Fitting a nanobody to a DUF6968 family protein

The surface this nanobody covers on its target, a DUF6968 family protein from Methylobacterium, combines exposed strands, short loops and one side of a helix. All structures and binding effects here are inferred by computation, and none has been observed experimentally.

Target sequence: MVIGVRVLTIRAPDGDVPVPVRLRAPEYADGHWICRYTIDWPEQPRDSFGAGADALQALHMAMQKIGLDLHVSAAHKAGA

Starting nanobody: QVQLVESGGGLVQAGGSLRLSCAASGFTSDIDYMAWYRQAPGKEREWVAAINGFDGSTKYADSVKGRFTISRDNAKNTVYLQMNSLKPEDTAVYYCYVTTYDQYWGQGTQVTVSA

Co-folded model of the target and the binder:
């Protein structure tokens, strides 16, 4: 179940490209909690998760990883 | 540069023991989850045991509780799986799995338990 959506915009010469970021509800699996997220980059979509000992920790880690993923992508594009 | 190297697999008779090791190198960030998975031929990969990196708690699949023990050496970023009272159904390729910012899988080590 998706519990949050944020749509980013990549500015390009041909126009703006939307990049949805979706966060799903934390789930228990494989002895821990996982909170999955996606970032729909145009050429290389990101599908990953945060892990934690409880649901809130997993959610927190997923949001931190989203932040890092966005930072890494911005630095890469700026250097292109 | 980040590498996970499993070792300790092999052929053992039922009732025997093996100790698997997963040595991690090149990590510079905190590990938040370390686990063992296994995959037998023709079957889906299954979770075996895990250590949570935040509080060190351990969890086990029902099929291995009481027989397997997962542990870690935090100073060396090494995780172990002590496997006792082995059964033929434990035969599989065992994979180390570690999560930091990214997820990492080892190459796998074969465990074969003969009757």
């Amino acid at each position: 179940m998706v519990i949050g959506v944020r749509v980013l915009t990549i500015r390009a010469p041909d126009g703006d490209v939307p990049v949805p970021v979706r966060l799903r509800a934390p789930e228990y699996a494989d002895g821990h909690w996982i909170c999955r997220y996606t970032i729909d980059w145009p050429e290389q979509p990101r599908d990953s998760f945060g892990a934690g000992a409880d649901a809130l920790q997993a959610l927190h880690m997923a949001m931190q990883k989203i932040g890092l993923d966005l930072h890494v992508s911005a630095a890469h594009k700026a250097g292109a | 540069q980040v590498q996970l190297v499993e070792s300790g697999g092999g052929l053992v008779q039922a009732g025997g023991s093996l100790r698997l090791s997963c040595a991690a190198s090149g990590f510079t960030s905190d590990i938040d989850y370390m686990a063992w998975y296994r995959q037998a031929p023709g079957k889906e990969r299954e979770w075996v045991a895990a250590i949570n990196g935040f509080d060190g708690s351990t969890k086990y699949a029902d099929s291995v509780k009481g027989r397997f023990t997962i542990s870690r050496d935090n100073a060396k970023n090494t995780v172990y799986l002590q496997m006792n009272s082995l059964k033929p159904e434990d035969t599989a390729v065992y994979y180390c799995y570690v999560t930091t910012y990214d997820q990492y899988w080892g190459q796998g080590t074969q465990v074969t338990v003969s009757a």

Residues are numbered sequentially along each chain, without an antibody numbering scheme. Mutations are always in the nanobody, and the residues they touch belong to the target. Each mutant is built from, and compared with, the best design so far.

We begin with Asn52→Phe in CDR2, where the asparagine rests against target Ala53. This is expected to enhance affinity, and Phe52 is kept. The ring covers target His32, Gly52 and Ala53, and this broader packing probably helps. The pose also shifts: the nanobody gives up hydrogen bonds to target Asp30, while its Asp32 gains one to the backbone of target Ala51.

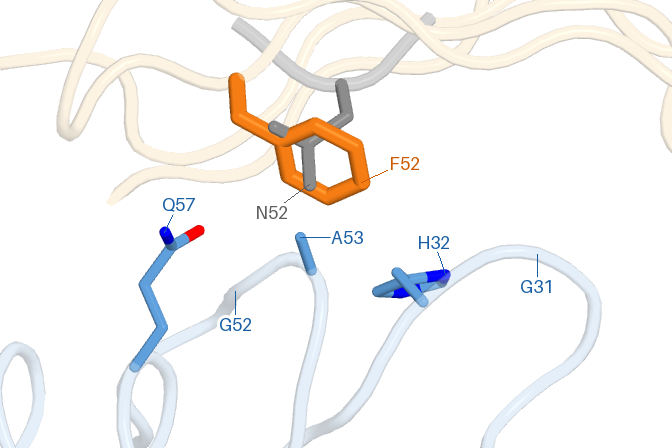
Asn52→Phe near target His32, Gly52 and Ala53, with the old side chain gray, the new one orange and target residues blue. In every panel, a dashed line is a polar contact in that particular model; only those that persist from model to model count as bonds in the text.

Next come Tyr33→Asp, Phe52→Val, Phe54→Asn and Lys59→Arg. Tyr33 in CDR1 packs against and hydrogen-bonds to target His32. In CDR2, Phe52 covers the patch just described, Phe54 lies on the helix at Gln57, His60 and Met61, and Lys59 bonds to the Ala53 backbone. The calculation strongly disfavors the set and finds no reliable pose. Losing so much aromatic surface is a plausible cause.

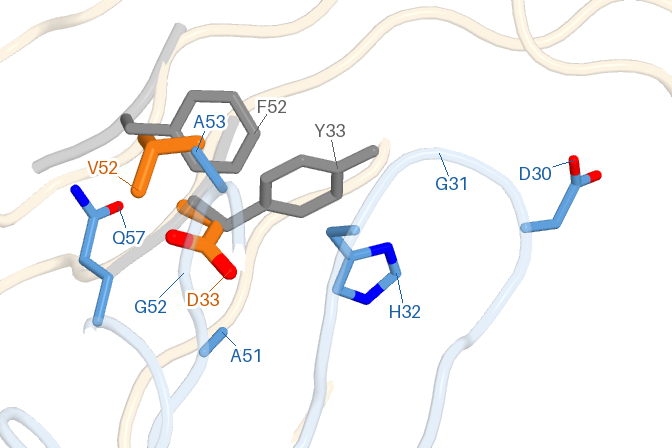
Tyr33→Asp and Phe52→Val, overlaid on the earlier pose near target His32 and Ala53.

Another mutant combines Tyr33→His and Phe52→Trp, both beside target His32, with Thr99→Asn and Tyr101→Trp in CDR3. Thr99 touches target Phe49, while Tyr101 lies against Arg46 and Lys65 and bonds through its backbone to Ser48. Predicted binding falls sharply, and the docking becomes uncertain. The tryptophans may be too bulky, though their effect cannot be separated from the rest.

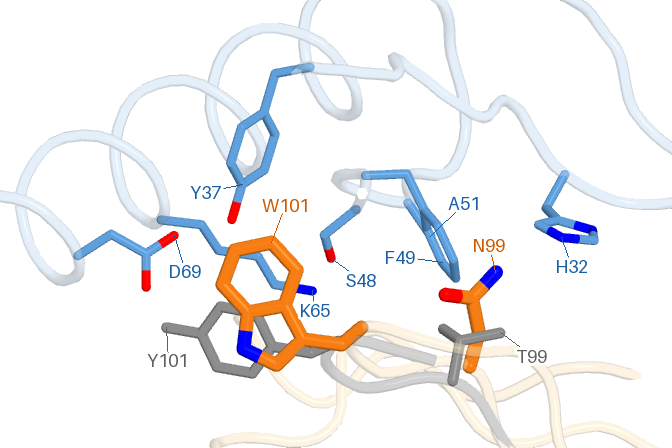
Tyr101→Trp and Thr99→Asn, overlaid on the earlier pose near target Ser48, Phe49 and Lys65.

Asp32→Glu lengthens a CDR1 residue that bonds to the target's Ala51 backbone and forms a salt bridge with Lys65. With it come Phe52→Leu at the Ala53 patch, Tyr97→Ser at a CDR3 position grazing His32, and Tyr101→Arg beside Arg46 and Lys65. Together they are expected to reduce affinity greatly, and no convincing complex emerges. Placing arginine next to positive target residues could contribute.

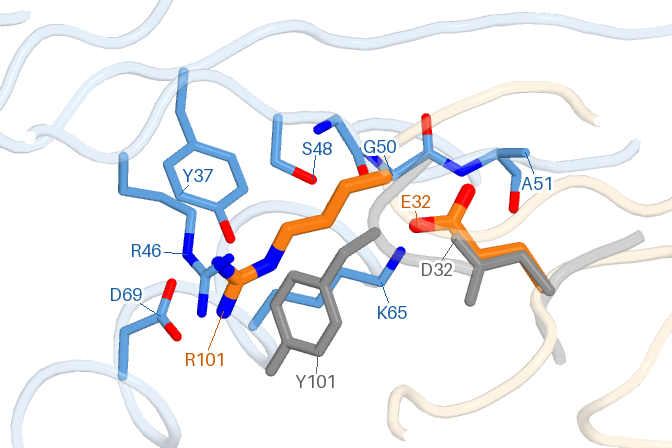
Tyr101→Arg and Asp32→Glu, overlaid on the earlier pose near target Arg46, Ala51 and Lys65.

Phe54→Leu, Tyr97→Leu, Tyr101→His and Asp102→Gln follow. Phe54 sits on the target helix and Tyr101 against Arg46 and Lys65, while Tyr97 and Asp102 only brush His32 and Phe49, respectively. This combination is predicted to diminish binding. Smaller side chains at 54 and 101 may cost packing, but the pose is too uncertain to tell.

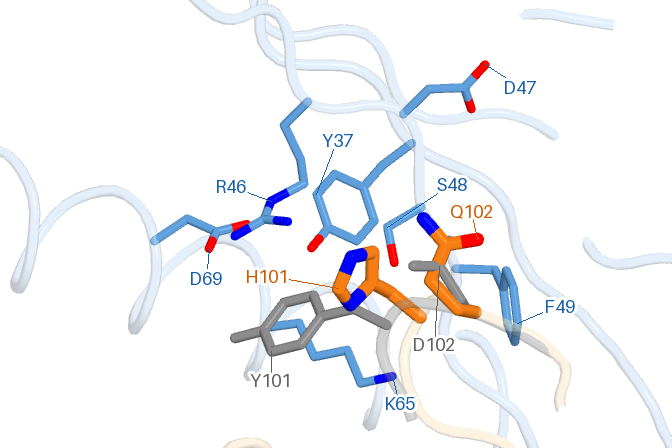
Tyr101→His and Asp102→Gln, overlaid on the earlier pose near target Arg46, Phe49 and Lys65.

Thr100→Phe alters a CDR3 residue whose backbone hydrogen-bonds to target Lys65. The calculation disfavors it and yields no dependable pose. Phenylalanine can offer the same backbone bond, so the contacts do not explain the result.

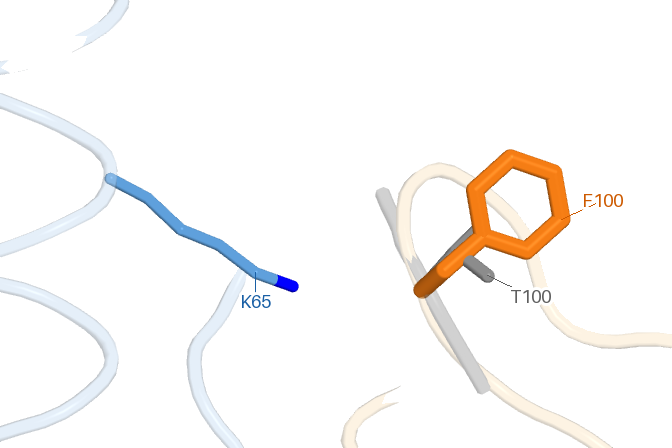
Thr100→Phe, overlaid on the earlier pose beside target Lys65.

The next mutant carries Phe52→Val, Tyr97→Arg, Tyr101→Pro and Gln103→Asn. The first three positions meet the target around Ala53, His32 and Arg46, respectively, and Gln103 in CDR3 packs against Phe49. A large drop in affinity is expected, with no settled pose. Proline restricts the backbone and could disturb the bond from position 101 to target Ser48, one of several possible causes.

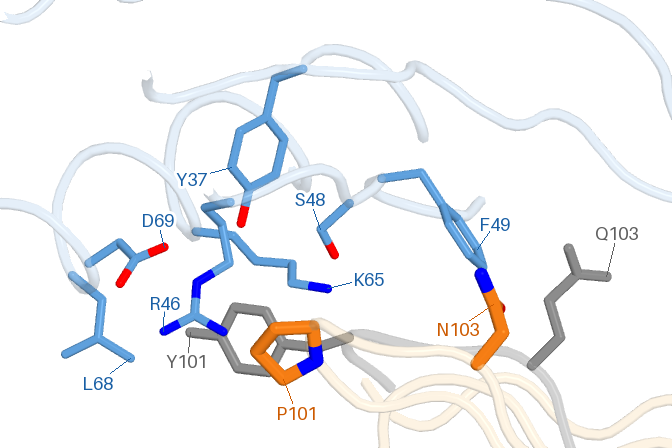
Tyr101→Pro and Gln103→Asn near target Arg46, Ser48 and Phe49.

Lys59→Arg is now tried alone, replacing the lysine that bonds to the target's Ala53 backbone. It is predicted to diminish binding and leaves the docking in doubt. The charge is unchanged, so arginine's broader tip may simply fit less well.

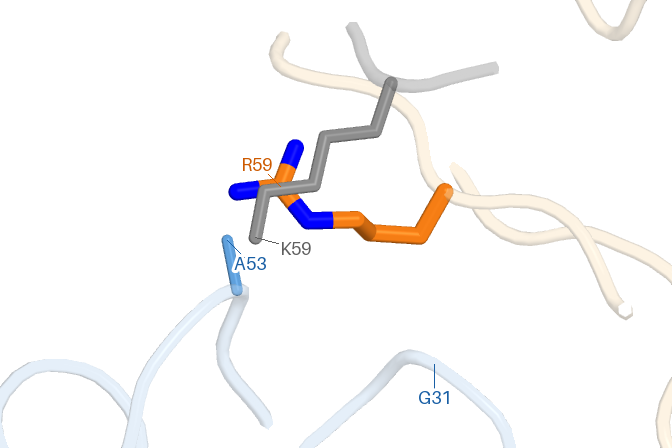
Lys59→Arg beside target Gly31 and Ala53.

Tyr33→Arg and Phe52→Asn change the rings against target His32, while Thr99→Asn and Thr100→Tyr change the residues meeting Phe49 and Lys65. This mutant is heavily disfavored by the calculation and cannot be placed with confidence. Undoing the earlier gain at position 52 probably accounts for part of that.

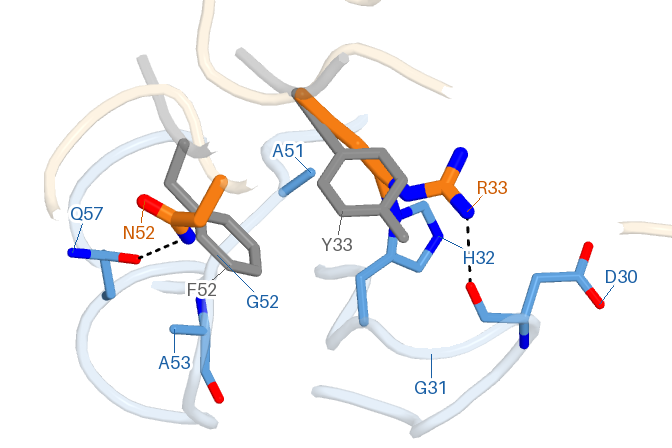
Tyr33→Arg and Phe52→Asn near target His32, Gly52 and Ala53.

Tyr33→Leu removes the ring and hydroxyl that engage target His32. The mutation is predicted to boost binding and joins the best design so far. Leucine still packs against His32, and the nanobody's framework Tyr37 moves its hydrogen bond from the backbone of target Asp30 to the side chain. A compact hydrophobic residue seems to fit well enough that the lost bond to His32 is dispensable.

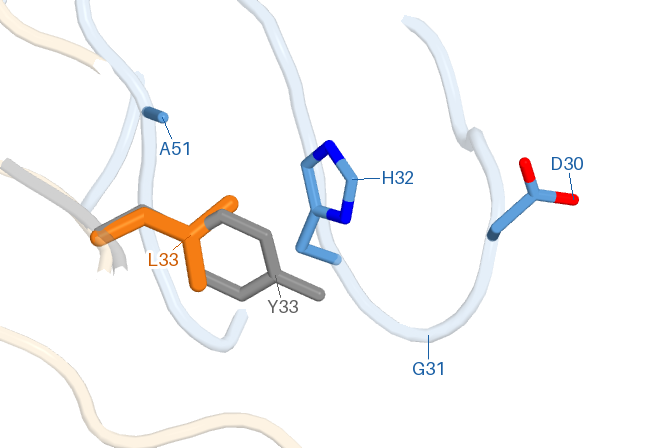
Tyr33→Leu beside target Asp30 and His32.

Phe54→Leu and Thr100→Phe are then paired, at the contact with target Gln57, His60 and Met61 and the backbone bond to Lys65. Affinity is expected to fall. Phe100 keeps that bond, and nanobody Asp55 gains one to Gln57, but Leu54 no longer reaches Met61. Thinner helix coverage may matter, although Thr100→Phe was also disfavored alone.

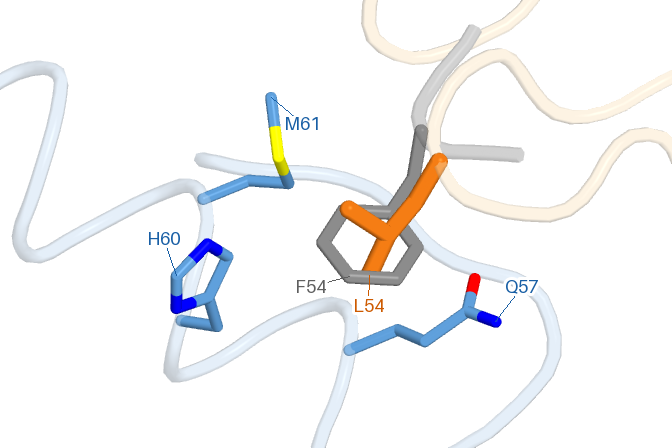
Phe54→Leu against target Gln57, His60 and Met61.

CDR3 next receives Tyr97→Asn, Thr99→Lys, Thr100→Phe and Gln103→Asn. Tyr97 grazes target His32, Thr99 packs against Phe49, Thr100 bonds to Lys65, and Gln103 now only brushes Phe49. The calculation favors this mutant, and all its mutations carry forward. Lys99 stretches across target His32, Ile34, Phe49 and Ala51, while Asn97 makes no lasting contact and the other positions keep theirs. Lysine's long hydrocarbon stem is a plausible source of the gain, but no mutant isolates it. Phe100, disfavored earlier, is at least tolerated in this company.

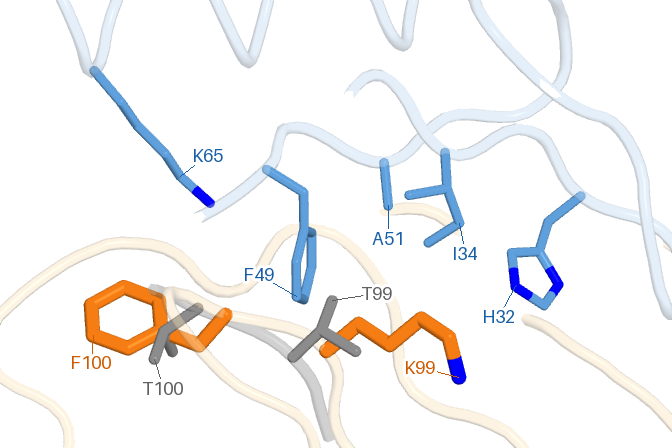
Thr99→Lys and Thr100→Phe near target His32, Ile34, Phe49, Ala51 and Lys65.

Asp55→Ile changes a CDR2 residue in faint contact with target Gln57. It is expected to reduce affinity. Isoleucine makes equally little contact, and the bond from nanobody Phe100 to target Lys65 disappears. A hydrophobic group may be poorly suited to this polar edge, though the distant loss has no obvious explanation.

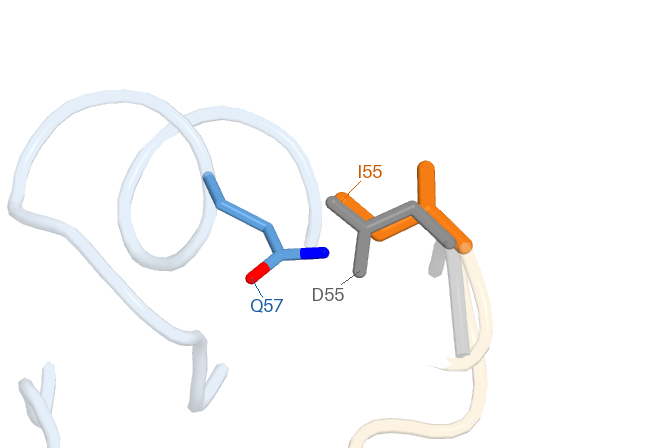
Asp55→Ile beside target Gln57.

Phe52→Trp, by itself, enlarges the ring on target His32, Gly52 and Ala53. Binding is predicted to diminish greatly. Tryptophan keeps those contacts and adds a hydrogen bond to the Gly52 backbone, but nanobody Phe54 loses its packing on His60, and Lys59 its packing on Ala53. The larger ring appears to unseat its neighbors.

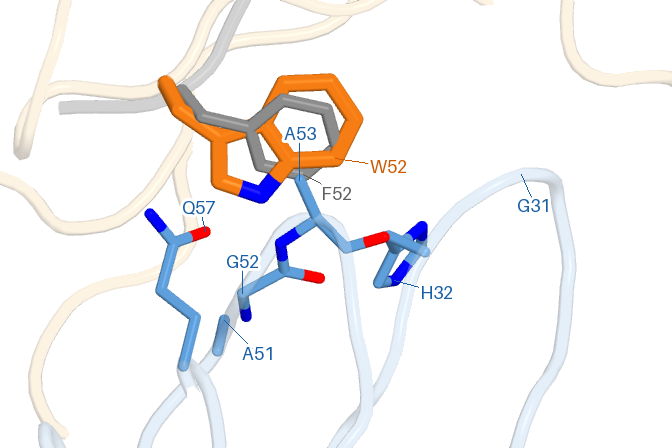
Phe52→Trp against target His32, Gly52 and Ala53.

Ser29→Gly changes a CDR1 residue with no persistent target contact, and Asn103→Ser shortens one that skims target Phe49. The pair is expected to enhance affinity, and both are kept. Their contacts are essentially unchanged and leave the gain unexplained.

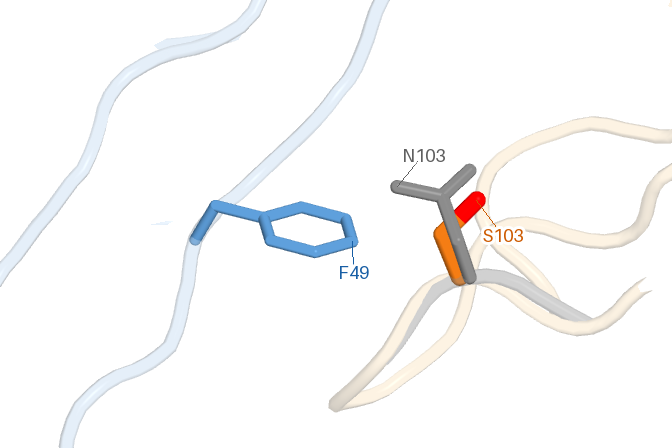
Asn103→Ser near target Phe49.

Asp32→Gly removes the side chain that links the target's Ala51 backbone and Lys65. The calculation disfavors this by a wide margin. Glycine makes no stable contact, and nanobody Lys99 loses Ala51, although Leu33 now touches it. The aspartate probably anchors CDR1 to both strand and helix, and glycine may also loosen the loop.

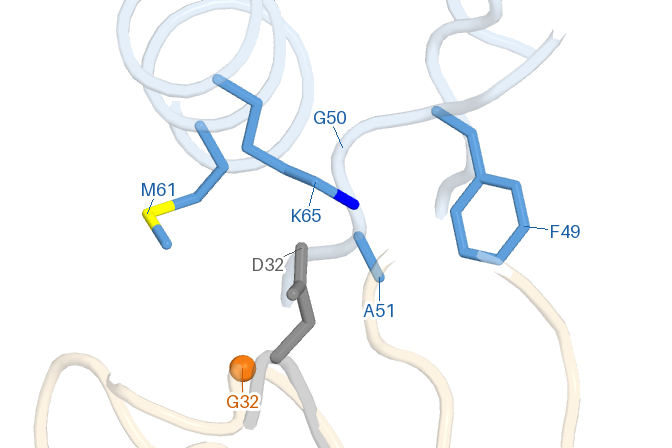
Asp32→Gly near target Ala51 and Lys65.

Leu33→Val, Phe52→Tyr, Phe54→Leu and Lys99→Arg are tried together. Leu33 touches target His32, Phe52 the Ala53 patch, Phe54 Gln57 and His60, and Lys99 the strand surface from His32 to Ala51. The result is a predicted decline in binding. Val33 adds target Ala51, Leu54 adds Met61, and Tyr52 bonds to His32 and the Gly31 backbone. However, Arg99 retains only Phe49, and framework Trp47 stops packing on target Asp30. The lost packing may outweigh the additions, though no single mutation can be blamed.

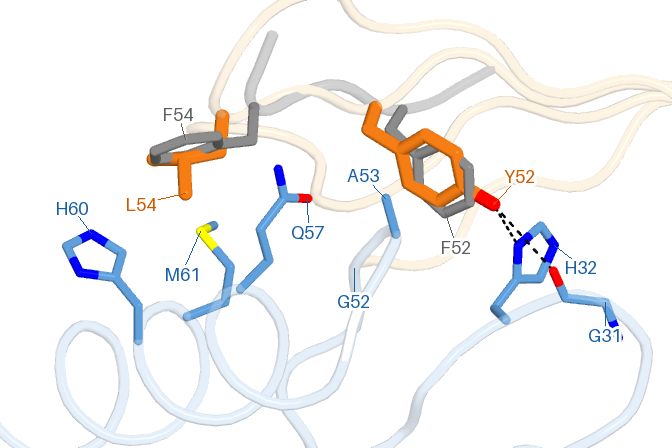
Phe52→Tyr and Phe54→Leu near target Gly31, His32, Gln57, His60 and Met61.

The best design overall is the one completed by Ser29→Gly and Asn103→Ser, which also carries Leu33, Phe52, Asn97, Lys99 and Phe100. Its interface is modelled with confidence, and it is predicted to bind far better than the starting nanobody.

Final nanobody: QVQLVESGGGLVQAGGSLRLSCAASGFTGDIDLMAWYRQAPGKEREWVAAIFGFDGSTKYADSVKGRFTISRDNAKNTVYLQMNSLKPEDTAVYYCNVKFYDSYWGQGTQVTVSA

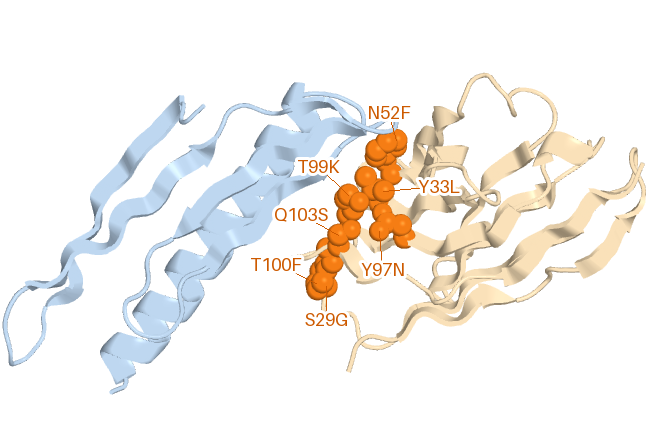
The final complex, with the target pale blue, the nanobody pale orange and side chains that differ from the start as orange spheres.

For this target, the predictions favor close hydrophobic packing around a few polar anchors. The clearest preferences are nanobody Asp32 between the target's Ala51 backbone and Lys65, a compact Leu33 against His32, a phenylalanine-sized ring at 52 over Gly52 and Ala53, and Lys59 at the Ala53 backbone. Framework Tyr37 and Trp47 hold the target's Asp30 loop. With less direct evidence, the predictions also favor Lys99 across the strands, Phe54 on the helix, and Tyr101 against Arg46 and Lys65, with positions 100 and 101 supplying backbone bonds.

They argue against removing the side chain at 32, enlarging 52 to tryptophan, putting isoleucine at 55 or swapping Lys59 for arginine. An extra hydrogen bond is not expected to pay off when it costs the surrounding packing.